# Mutating a nanobody against a bacterial DUF4145 protein

The starting design was a nanobody that lay against a largely helical face of its target, a bacterial DUF4145 domain-containing protein. All structures and binding effects described here were computed, not measured.

Target sequence: MNNFERTYFGDSIFSSIGRALTISTRFENGCKMLAVILGLKERPLFENEKKFNGFIKELYRKQLVKDIEKILNSKNDDGHFLHIARQSRNEIVHEFTRGLDAPIDLLPKDEIKNLDSRLIELVENISLGDLFISLILSRLTKEAIPNSQFINNYRNRILEWVMDRTE

Starting nanobody: QVQLVESGGGLVQAGGSLRLSCVVSGSSISIYPVGWYRQAPGKQRELVAAIDRFGDTDYVDSVKGRFTISKDNAKKTVYLQMNSLKPEDTADYFCNLDRKGSFDGDVWGQGTQVTVSS

Predicted starting complex, target first:
């Protein structure tokens, strides 16, 4: 039976998990958008609206791993940083929210700190993927490319936004 | 291009006090653990004190009760208050930003010398 009690350490990591999931969703949506753009370039003309809608529906049905494979033009799921970002997103979803039988806010302080350190690593991985995909999308959609200082600080700003609760 | 610059070292008599400062530029200190290490001549570098993002501290036994680590996230500065100094505290003191496994890795300062005379 769950008491749903809050702890100081639990509150910090729950807040960070929520923001990490938000960044993960942005990465996933960026990968989807890029994969759809690439799919449309492979088939430029359609006979009618129904066939167009069916093709679009099939592109949107693909899992994230398939979107990344299309972006990389490779089926190898090795140590590529986009796949590391995907694996990192999956870990946040499946491992950081599996606390119903052992809620994260009831874990020992040492275990909460280990999860916090792991979350930092996962967010670092996702932020690299997010930056890369975002820059490609900006180029393909002819949006202005940010200056080098913005790009160089982008991942640190994400990490601070996810992990820094008091400032 | 994260940089850590230590200051506050010097010569002090046994029983005296010093306050070390480490100014971090190019990174926040609110995310990663920060700490002070020291290396005496002929010895390995050892952890002296660390503070994590929760504010929890850890000290080597030989300095417990005498040294206090603190930080100011807004000023990006890490402090080590060293009281009741002993000759065995003589060493180079180094600030560390512990960014394990990241694309930038751990960052170290160049050190500040503390010499405790008897």
């Amino acid at each position: 039976m769950n008491n749903f009690e809050r702890t100081y350490f639990g509150d910090s990591i729950f807040s960070s998990i929520g923001r990490a999931l938000t960044i993960s969703t942005r990465f996933e949506n960026g990968c989807k958008m890029l994969a759809v753009i690439l799919g449309l370039k492979e088939r430029p003309l359609f006979e009618n609206e129904k066939k167009f809608n069916g093709f679009i529906k099939e592109l949107y049905r693909k899992q994230l791993v398939k979107d990344i494979e299309k972006i990389l033009n490779s089926k190898n799921d090795d140590g590529h940083f986009l796949h590391i970002a995907r694996q990192s997103r999956n870990e946040i979803v499946h491992e950081f929210t599996r606390g119903l039988d052992a809620p994260i806010d009831l874990l020992p302080k040492d275990e909460i700190k280990n999860l916090d350190s792991r979350l930092i690593e996962l967010v670092e991985n996702i932020s690299l993927g997010d930056l890369f995909i975002s820059l490609i999308l900006s180029r393909l959609t002819k949006e202005a490319i940010p200056n080098s200082q913005f790009i160089n600080n982008y991942r640190n700003r994400i990490l601070e936004w996810v992990m820094d609760r008091t400032e | 291009q994260v940089q850590l610059v230590e200051s506050g070292g010097g010569l002090v008599q046994a029983g005296g006090s010093l306050r070390l400062s480490c100014v971090v530029s190019g990174s926040s200190i609110s995310i990663y653990p920060v700490g002070w290490y020291r290396q005496a001549p002929g010895k390995q570098r050892e952890l002296v004190a660390a503070i994590d993002r929760f504010g929890d501290t850890d000290y080597v036994d030989s300095v417990k009760g005498r040294f206090t680590i603190s930080k100011d996230n807004a000023k990006k500065t890490v402090y080590l208050q060293m009281n009741s100094l002993k000759p065995e505290d003589t060493a180079d003191y180094f600030c560390n930003l512990d960014r394990k496994g990241s694309f930038d890795g751990d960052v170290w300062g160049q050190g500040t010398q503390v010499t405790v005379s008897s």

Residues are numbered sequentially along each chain, not by an antibody scheme. In the binding loop CDR1, Ile31 nestled among the target's Ile120, Leu159, Glu160 and Met163, while Tyr32 hydrogen-bonded to target Glu124. In CDR2, Asp52 and Asp56 formed salt bridges with target Lys113, and Arg53 with target Asp116. CDR3 rested Phe103 against target Arg155. Each design was made by mutating the running best, initially this nanobody, and compared with it.

## Design 1: I31Q and D56E

With I31Q in CDR1 and D56E in CDR2, predicted affinity fell sharply. No reliable binding arrangement emerged. Glutamine probably suited the largely nonpolar pocket around target Ile120 and Met163 poorly, although the longer glutamate might also have disturbed the salt bridge to target Lys113.

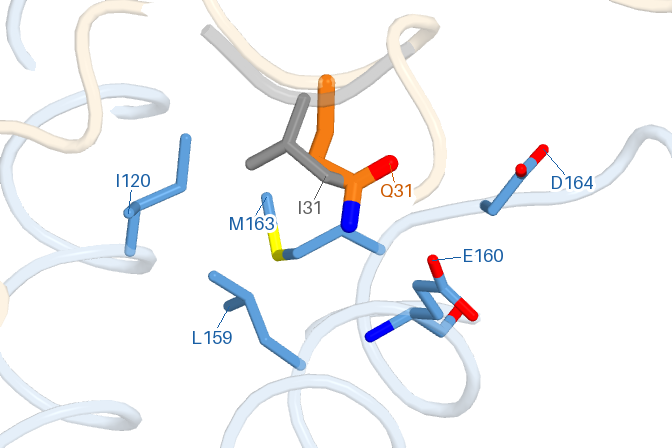
I31Q near target Ile120, Leu159, Glu160 and Met163, with the old side chain gray, the new one orange and target residues blue. Throughout, dashed lines are the polar contacts of just the one model drawn; the description keeps to bonds found in a majority of the models.

## Design 2: S28A, R53G and F103Y

S28A, R53G and F103Y, one in each loop, had a strongly negative predicted effect. The complex could not be modelled with confidence. Glycine could not replace Arg53's salt bridge to target Asp116 or its hydrogen bond to the target Met163 backbone. That loss seemed the likeliest cause, but the changes beside target Glu160 and Arg155 may have contributed.

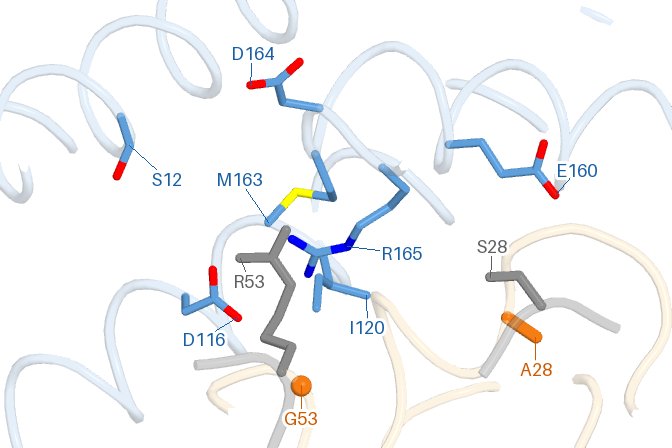
R53G and S28A with target Asp116, Glu160 and Met163.

## Design 3: Y32I and F54T

Combining Y32I with F54T gave much lower predicted affinity. The nanobody's placement became uncertain. Two aromatic rings had gone, one from beside target Glu124 and Leu159, the other from target Lys113 and Asp116. The smaller, branched replacements probably could not cover those surfaces.

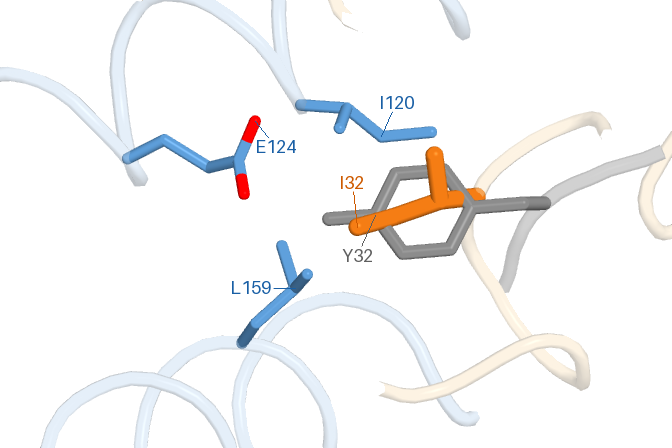
Y32I with target Ile120, Glu124 and Leu159.

## Design 4: I31S and F54W

For I31S with F54W, the predicted effect was strongly negative. Again there was no dependable model of the complex. Serine may have left the pocket at target Met163 underfilled, or tryptophan may have crowded target Lys113 and Asp116.

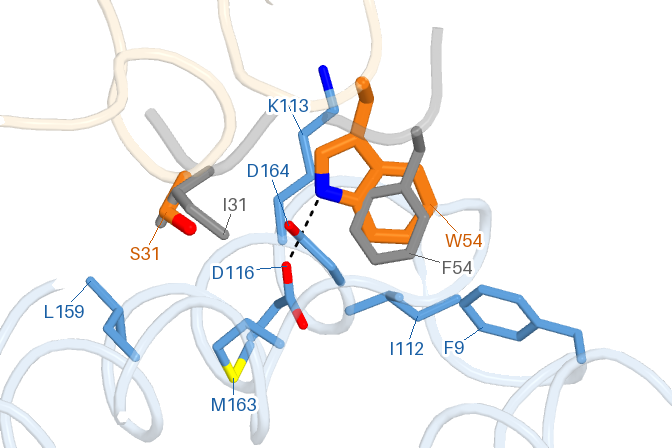
F54W and I31S with target Lys113, Asp116, Leu159 and Met163.

## Design 5: S27Y and G101D

Predicted affinity rose with S27Y in CDR1 and G101D in CDR3. Neither original residue had touched the target consistently. Now Tyr27 lay against target Asn156 and Asp101 formed a salt bridge with target Arg155. Extending the interface apparently outweighed Ile31's lost contact with target Leu159, and this design became the running best.

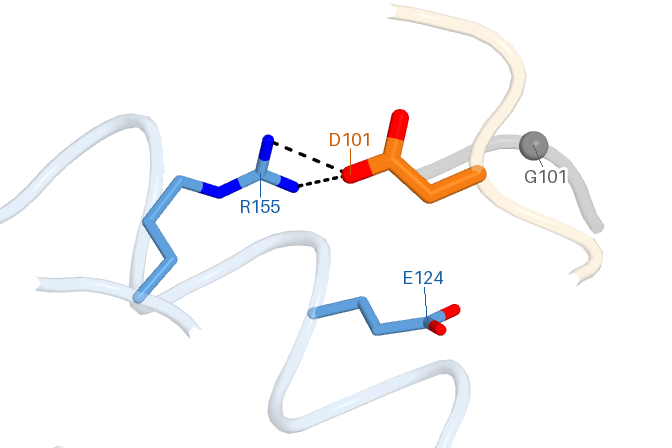
G101D with target Glu124 and Arg155, the old binder superimposed on the new pose.

## Design 6: Y27S, Y32H and D98G

Y27S, Y32H and D98G together lowered predicted affinity. Ser27 only grazed target Asn156, and His32 kept the hydrogen bond to target Glu124 but lost tyrosine's close fit against it. Position 98 made no lasting contact either way. Although Ile31 regained target Leu159, the smaller CDR1 side chains probably buried less surface. The mutations were discarded.

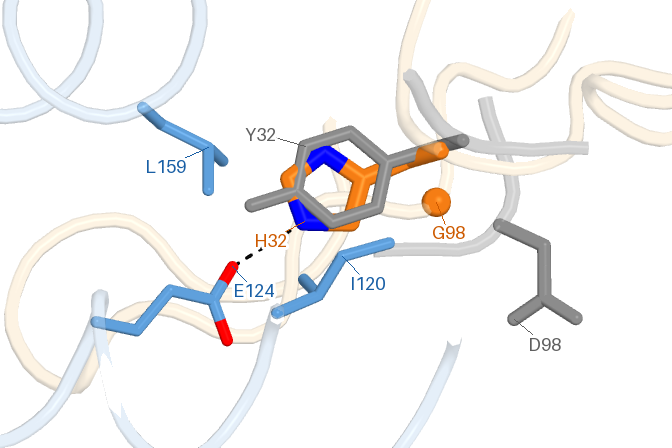
Y32H and D98G with target Ile120, Glu124 and Leu159.

## Design 7: G26L, Y32F and S102T

The predicted effect of G26L, Y32F and S102T was positive. Lacking a hydroxyl, Phe32 gave up target Glu124 and settled against the nonpolar Ile120 and Leu159. Thr102 reached Glu124, whereas serine had made no steady contact, while Leu26, like glycine before it, only brushed the target.

New hydrogen bonds also joined the binder's Ser28, Arg99 and Phe103 backbone to target Asp164, Asn156 and Glu124, respectively. No single mutation could be credited, and all three passed into the running best.

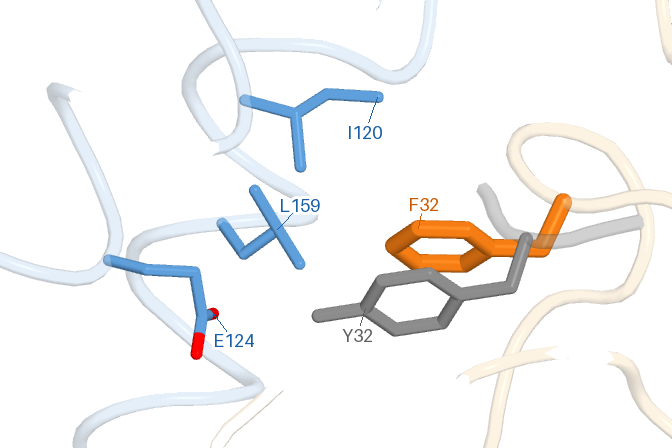
Y32F with target Ile120, Glu124 and Leu159.

## Design 8: F54Y and D101G

Adding F54Y and D101G gave higher predicted affinity. Tyr54 preserved the ring's contacts with target Ile112, Lys113 and Asp116, reached target Phe9, and added a hydrogen bond to Asp116. A hydroxyl is a natural partner for such a carboxylate. Asp101 had no longer held its salt bridge in the running best, so returning to glycine probably cost little. Both mutations were carried forward.

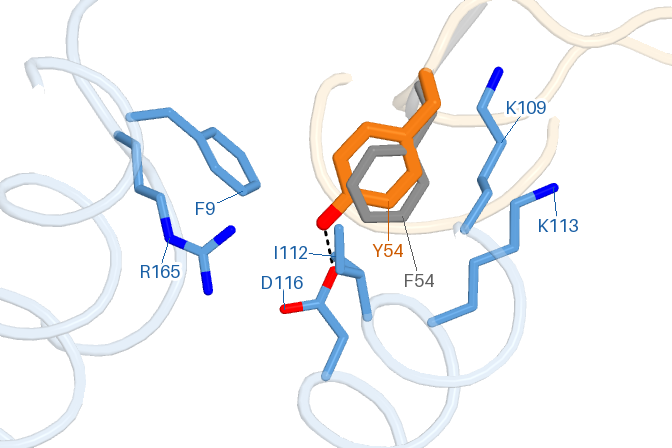
F54Y with target Phe9, Ile112, Lys113 and Asp116.

## Design 9: F32Y and V34M

Predicted affinity fell steeply with F32Y and V34M. Tyr32 recovered its hydrogen bond to target Glu124, but the nanobody shifted, and its Ser28 and Ser30 lost their hydrogen bonds to target Asp164. Binder Arg99 paired with Glu124 but approached the similarly charged target Arg155. Position 34 made no steady target contact before or after, so any influence of methionine was presumably indirect. Design 8 remained the running best.

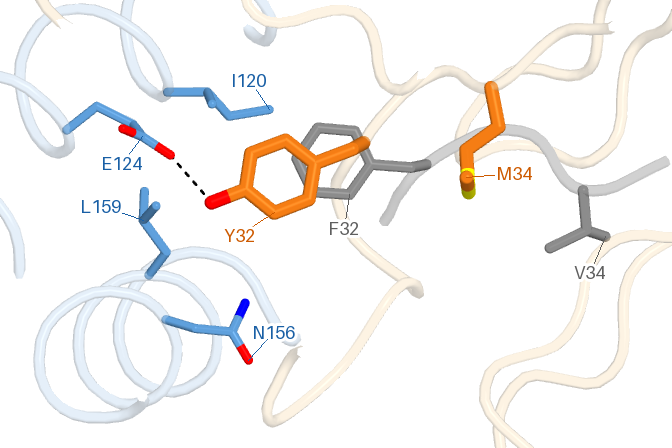
F32Y and V34M with target Ile120, Glu124 and Leu159.

## Design 10: Y27F, I31F and F103L

Y27F, I31F and F103L left predicted affinity far lower. The nanobody moved, with residue 27 leaving target Asn156 for Glu124 and residue 103 leaving target Arg155 for Phe81 and Ile84. Phe31 still occupied the pocket, but Ser28 lost its hold on target Glu160 and Asp164. The bulkier ring at 31 may have displaced CDR1, though its role was not isolated.

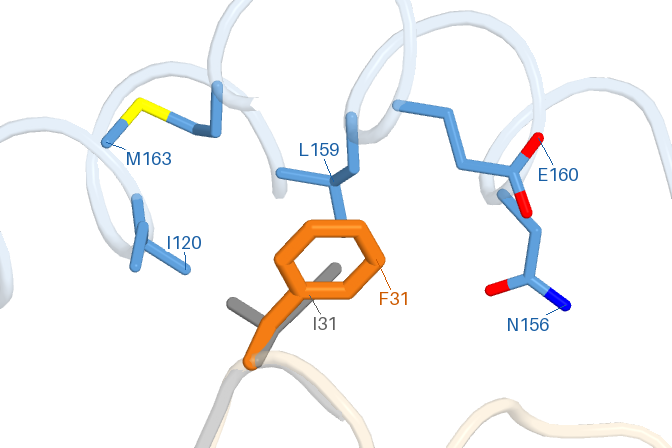
I31F with target Ile120, Leu159 and Met163, the old binder superimposed on the new pose.

## Design 11: F32Y and D98G

Pairing F32Y with D98G produced a large fall in predicted affinity. Tyr32 traded contact with target Leu159 for a hydrogen bond to Glu124, and position 98 stayed off the target. Despite some new contacts, the hydrogen bonds from Ser28, Arg99 and the Phe103 backbone gained in Design 7 disappeared. Glycine may have loosened CDR3. The pair was not kept.

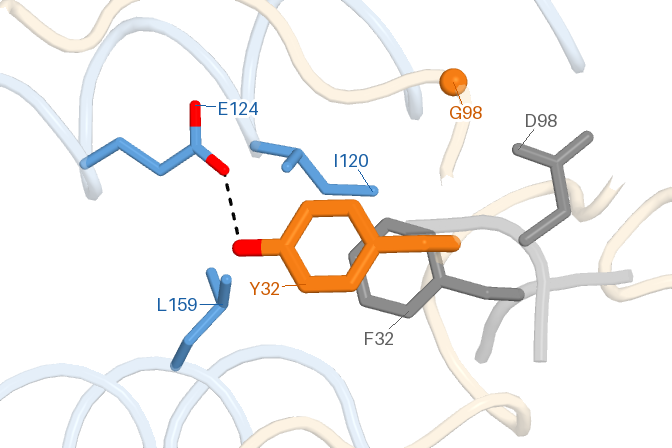
F32Y and D98G with target Ile120, Glu124 and Leu159.

## Design 12: F32Y, D98G and G105P

With F32Y, D98G and G105P, predicted affinity rose. The nanobody shifted, and Tyr32 lay against target Ile120 and Glu124, hydrogen-bonding to the latter. Leu26 met target Asn156, and Arg99 formed a salt bridge with Glu124, although it neared target Arg155 and Ser28 lost hydrogen bonds.

Only G105P distinguished this design from Design 11, so proline made the difference in this background. It had no steady target contact, but its restricted backbone may have held CDR3 in a favorable shape. This became the running best, with binder Thr102 hydrogen-bonded to target Asn125 and Phe103 against target Phe81, Ile84 and Leu128.

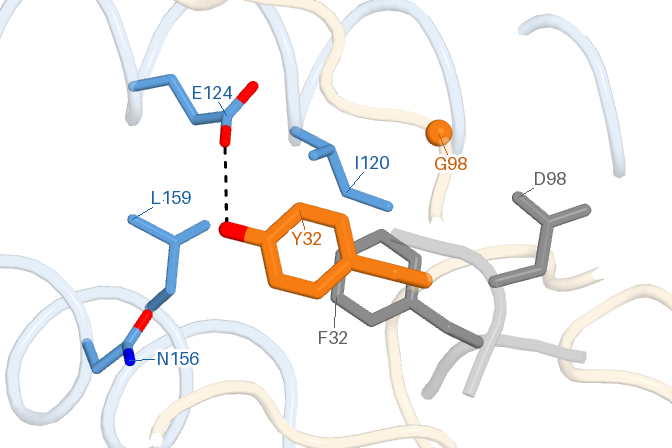
F32Y and D98G with target Ile120, Glu124, Asn156 and Leu159.

## Design 13: Y32S and R99P

Y32S and R99P had a strongly negative predicted effect. No trustworthy complex was obtained. Both original residues had engaged target Glu124, by a hydrogen bond and a salt bridge. Serine was probably too short to substitute, while proline removed the charge and may have distorted CDR3.

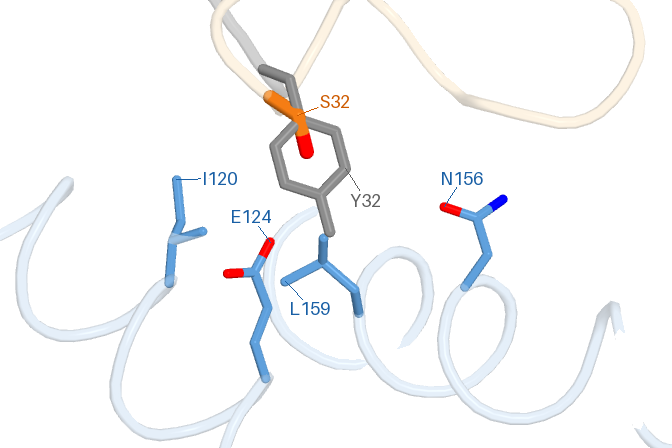
Y32S with target Ile120 and Glu124.

## Design 14: I31L, F103N and D104Y

Predicted affinity was much lower with I31L, F103N and D104Y. The binding geometry was left unresolved. Asparagine was a poor chemical match for the nonpolar target patch that Phe103 had covered, and tyrosine could not reproduce Asp104's salt bridge to target Arg155. These changes obscured whether leucine alone would fit the pocket at target Met163.

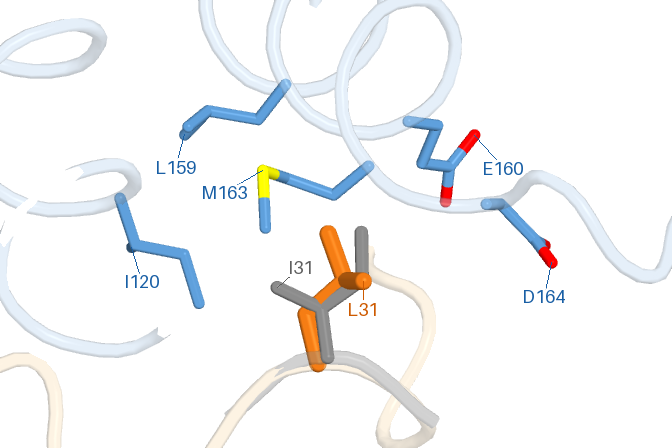
I31L with target Ile120, Glu160 and Met163.

## Design 15: L26G, Y27S and T102S

Restoring the starting residues through L26G, Y27S and T102S sharply reduced predicted affinity. Gly26 lost leucine's contacts with target Asn153 and Asn156, and Ser27 only skimmed the surface. Ser102 lost threonine's hydrogen bonds to target Asn125, and Arg99's salt bridge to target Glu124 broke. The smaller side chains seemed to weaken both loops' hold.

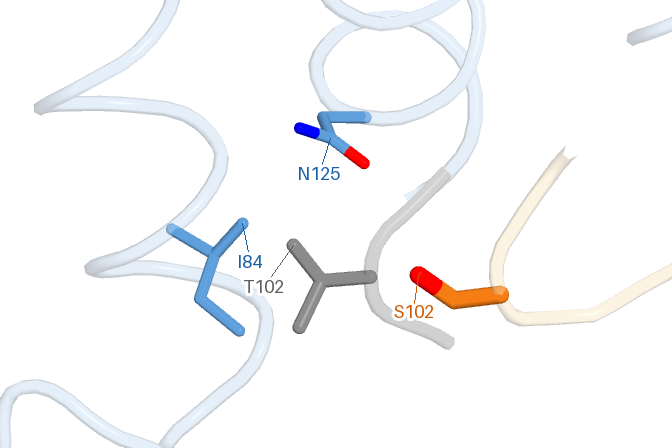
T102S with target Ile84 and Asn125.

## Design 16: Y54S, G101N and D104S

The predicted effect of Y54S, G101N and D104S was strongly negative. Ser54 scarcely reached target Lys113 and lost the hydrogen bond to Asp116, suggesting that a hydroxyl needed tyrosine's length here. Asn101 lacked glycine's backbone hydrogen bond to target Glu124. Ser104 relieved an unfavorable approach to that glutamate but surrendered the salt bridge to target Arg155.

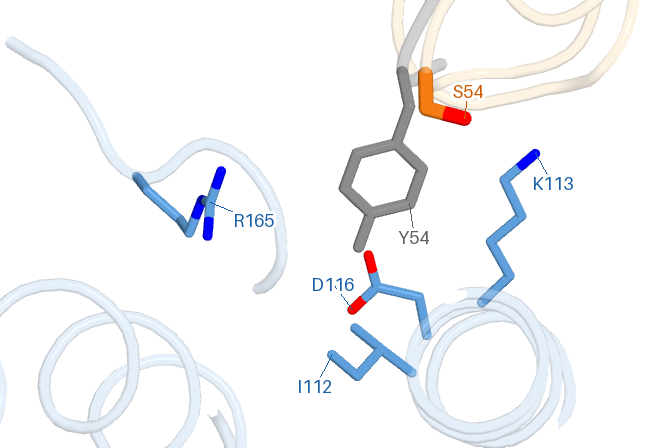
Y54S with target Lys113 and Asp116.

## Design 17: L26G and T102S

With L26G and T102S, predicted affinity fell a long way. Gly26 made only glancing contact with target Asn153 and Asn156, and Ser102 left target Asn125. Tyr27, though retained, lost its contact with Asn156, so leucine may have helped to seat its neighbor. Serine has a hydroxyl too, suggesting that threonine's methyl group helped orient residue 102. The two effects were not separated.

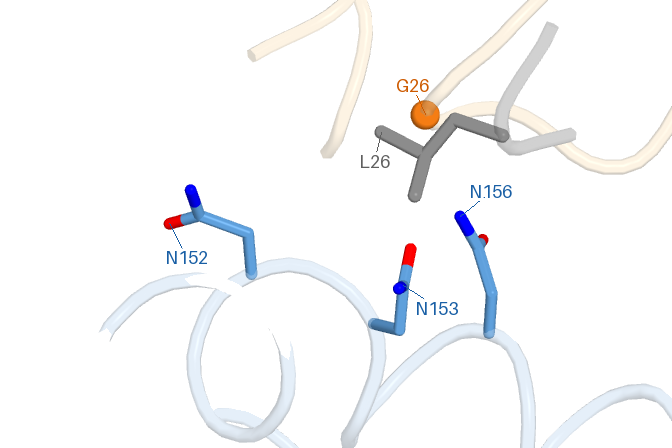
L26G with target Asn152, Asn153 and Asn156.

## What the predictions favor for this target

Design 12 was the best overall, with a confidently modelled interface and far higher predicted affinity than the start. It carried G26L, S27Y, F54Y, D98G, S102T and G105P.

Final nanobody: QVQLVESGGGLVQAGGSLRLSCVVSLYSISIYPVGWYRQAPGKQRELVAAIDRYGDTDYVDSVKGRFTISKDNAKKTVYLQMNSLKPEDTADYFCNLGRKGTFDPDVWGQGTQVTVSS

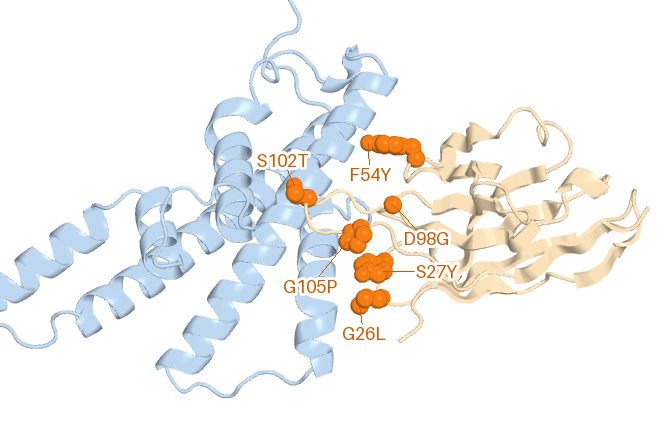
The final complex, with the target pale blue, the binder pale orange and side chains that differ from the start as orange spheres.

In CDR1, the predictions favor Ile31 in the pocket at target Ile120 and Met163, with substantial side chains, Leu26 and Tyr27, covering target Asn153 and Asn156. Position 32 suits an aromatic ring, with the choice between phenylalanine and tyrosine apparently depending on CDR3.

In CDR2, they favor charge complementarity: Asp52 and Asp56 facing target Lys113, and Arg53 facing target Asp116, which also accepts a hydrogen bond from Tyr54.

In CDR3, the favored arrangement places Arg99 and the backbone of Lys100 and Gly101 at target Glu124, Thr102 at target Asn125, and Asp104 at target Arg155. Phe103 covers the nonpolar target patch of Phe81, Ile84 and Leu128, while Pro105 probably shapes the loop.

The predictions argue against polar residues at binder positions 31 and 103, shrinking the side chains at 26, 27, 32, 54 and 102, breaking the salt bridges, and introducing Tyr32 and Gly98 without Pro105. Most of these changes were tested only in combination, so their individual costs remain uncertain.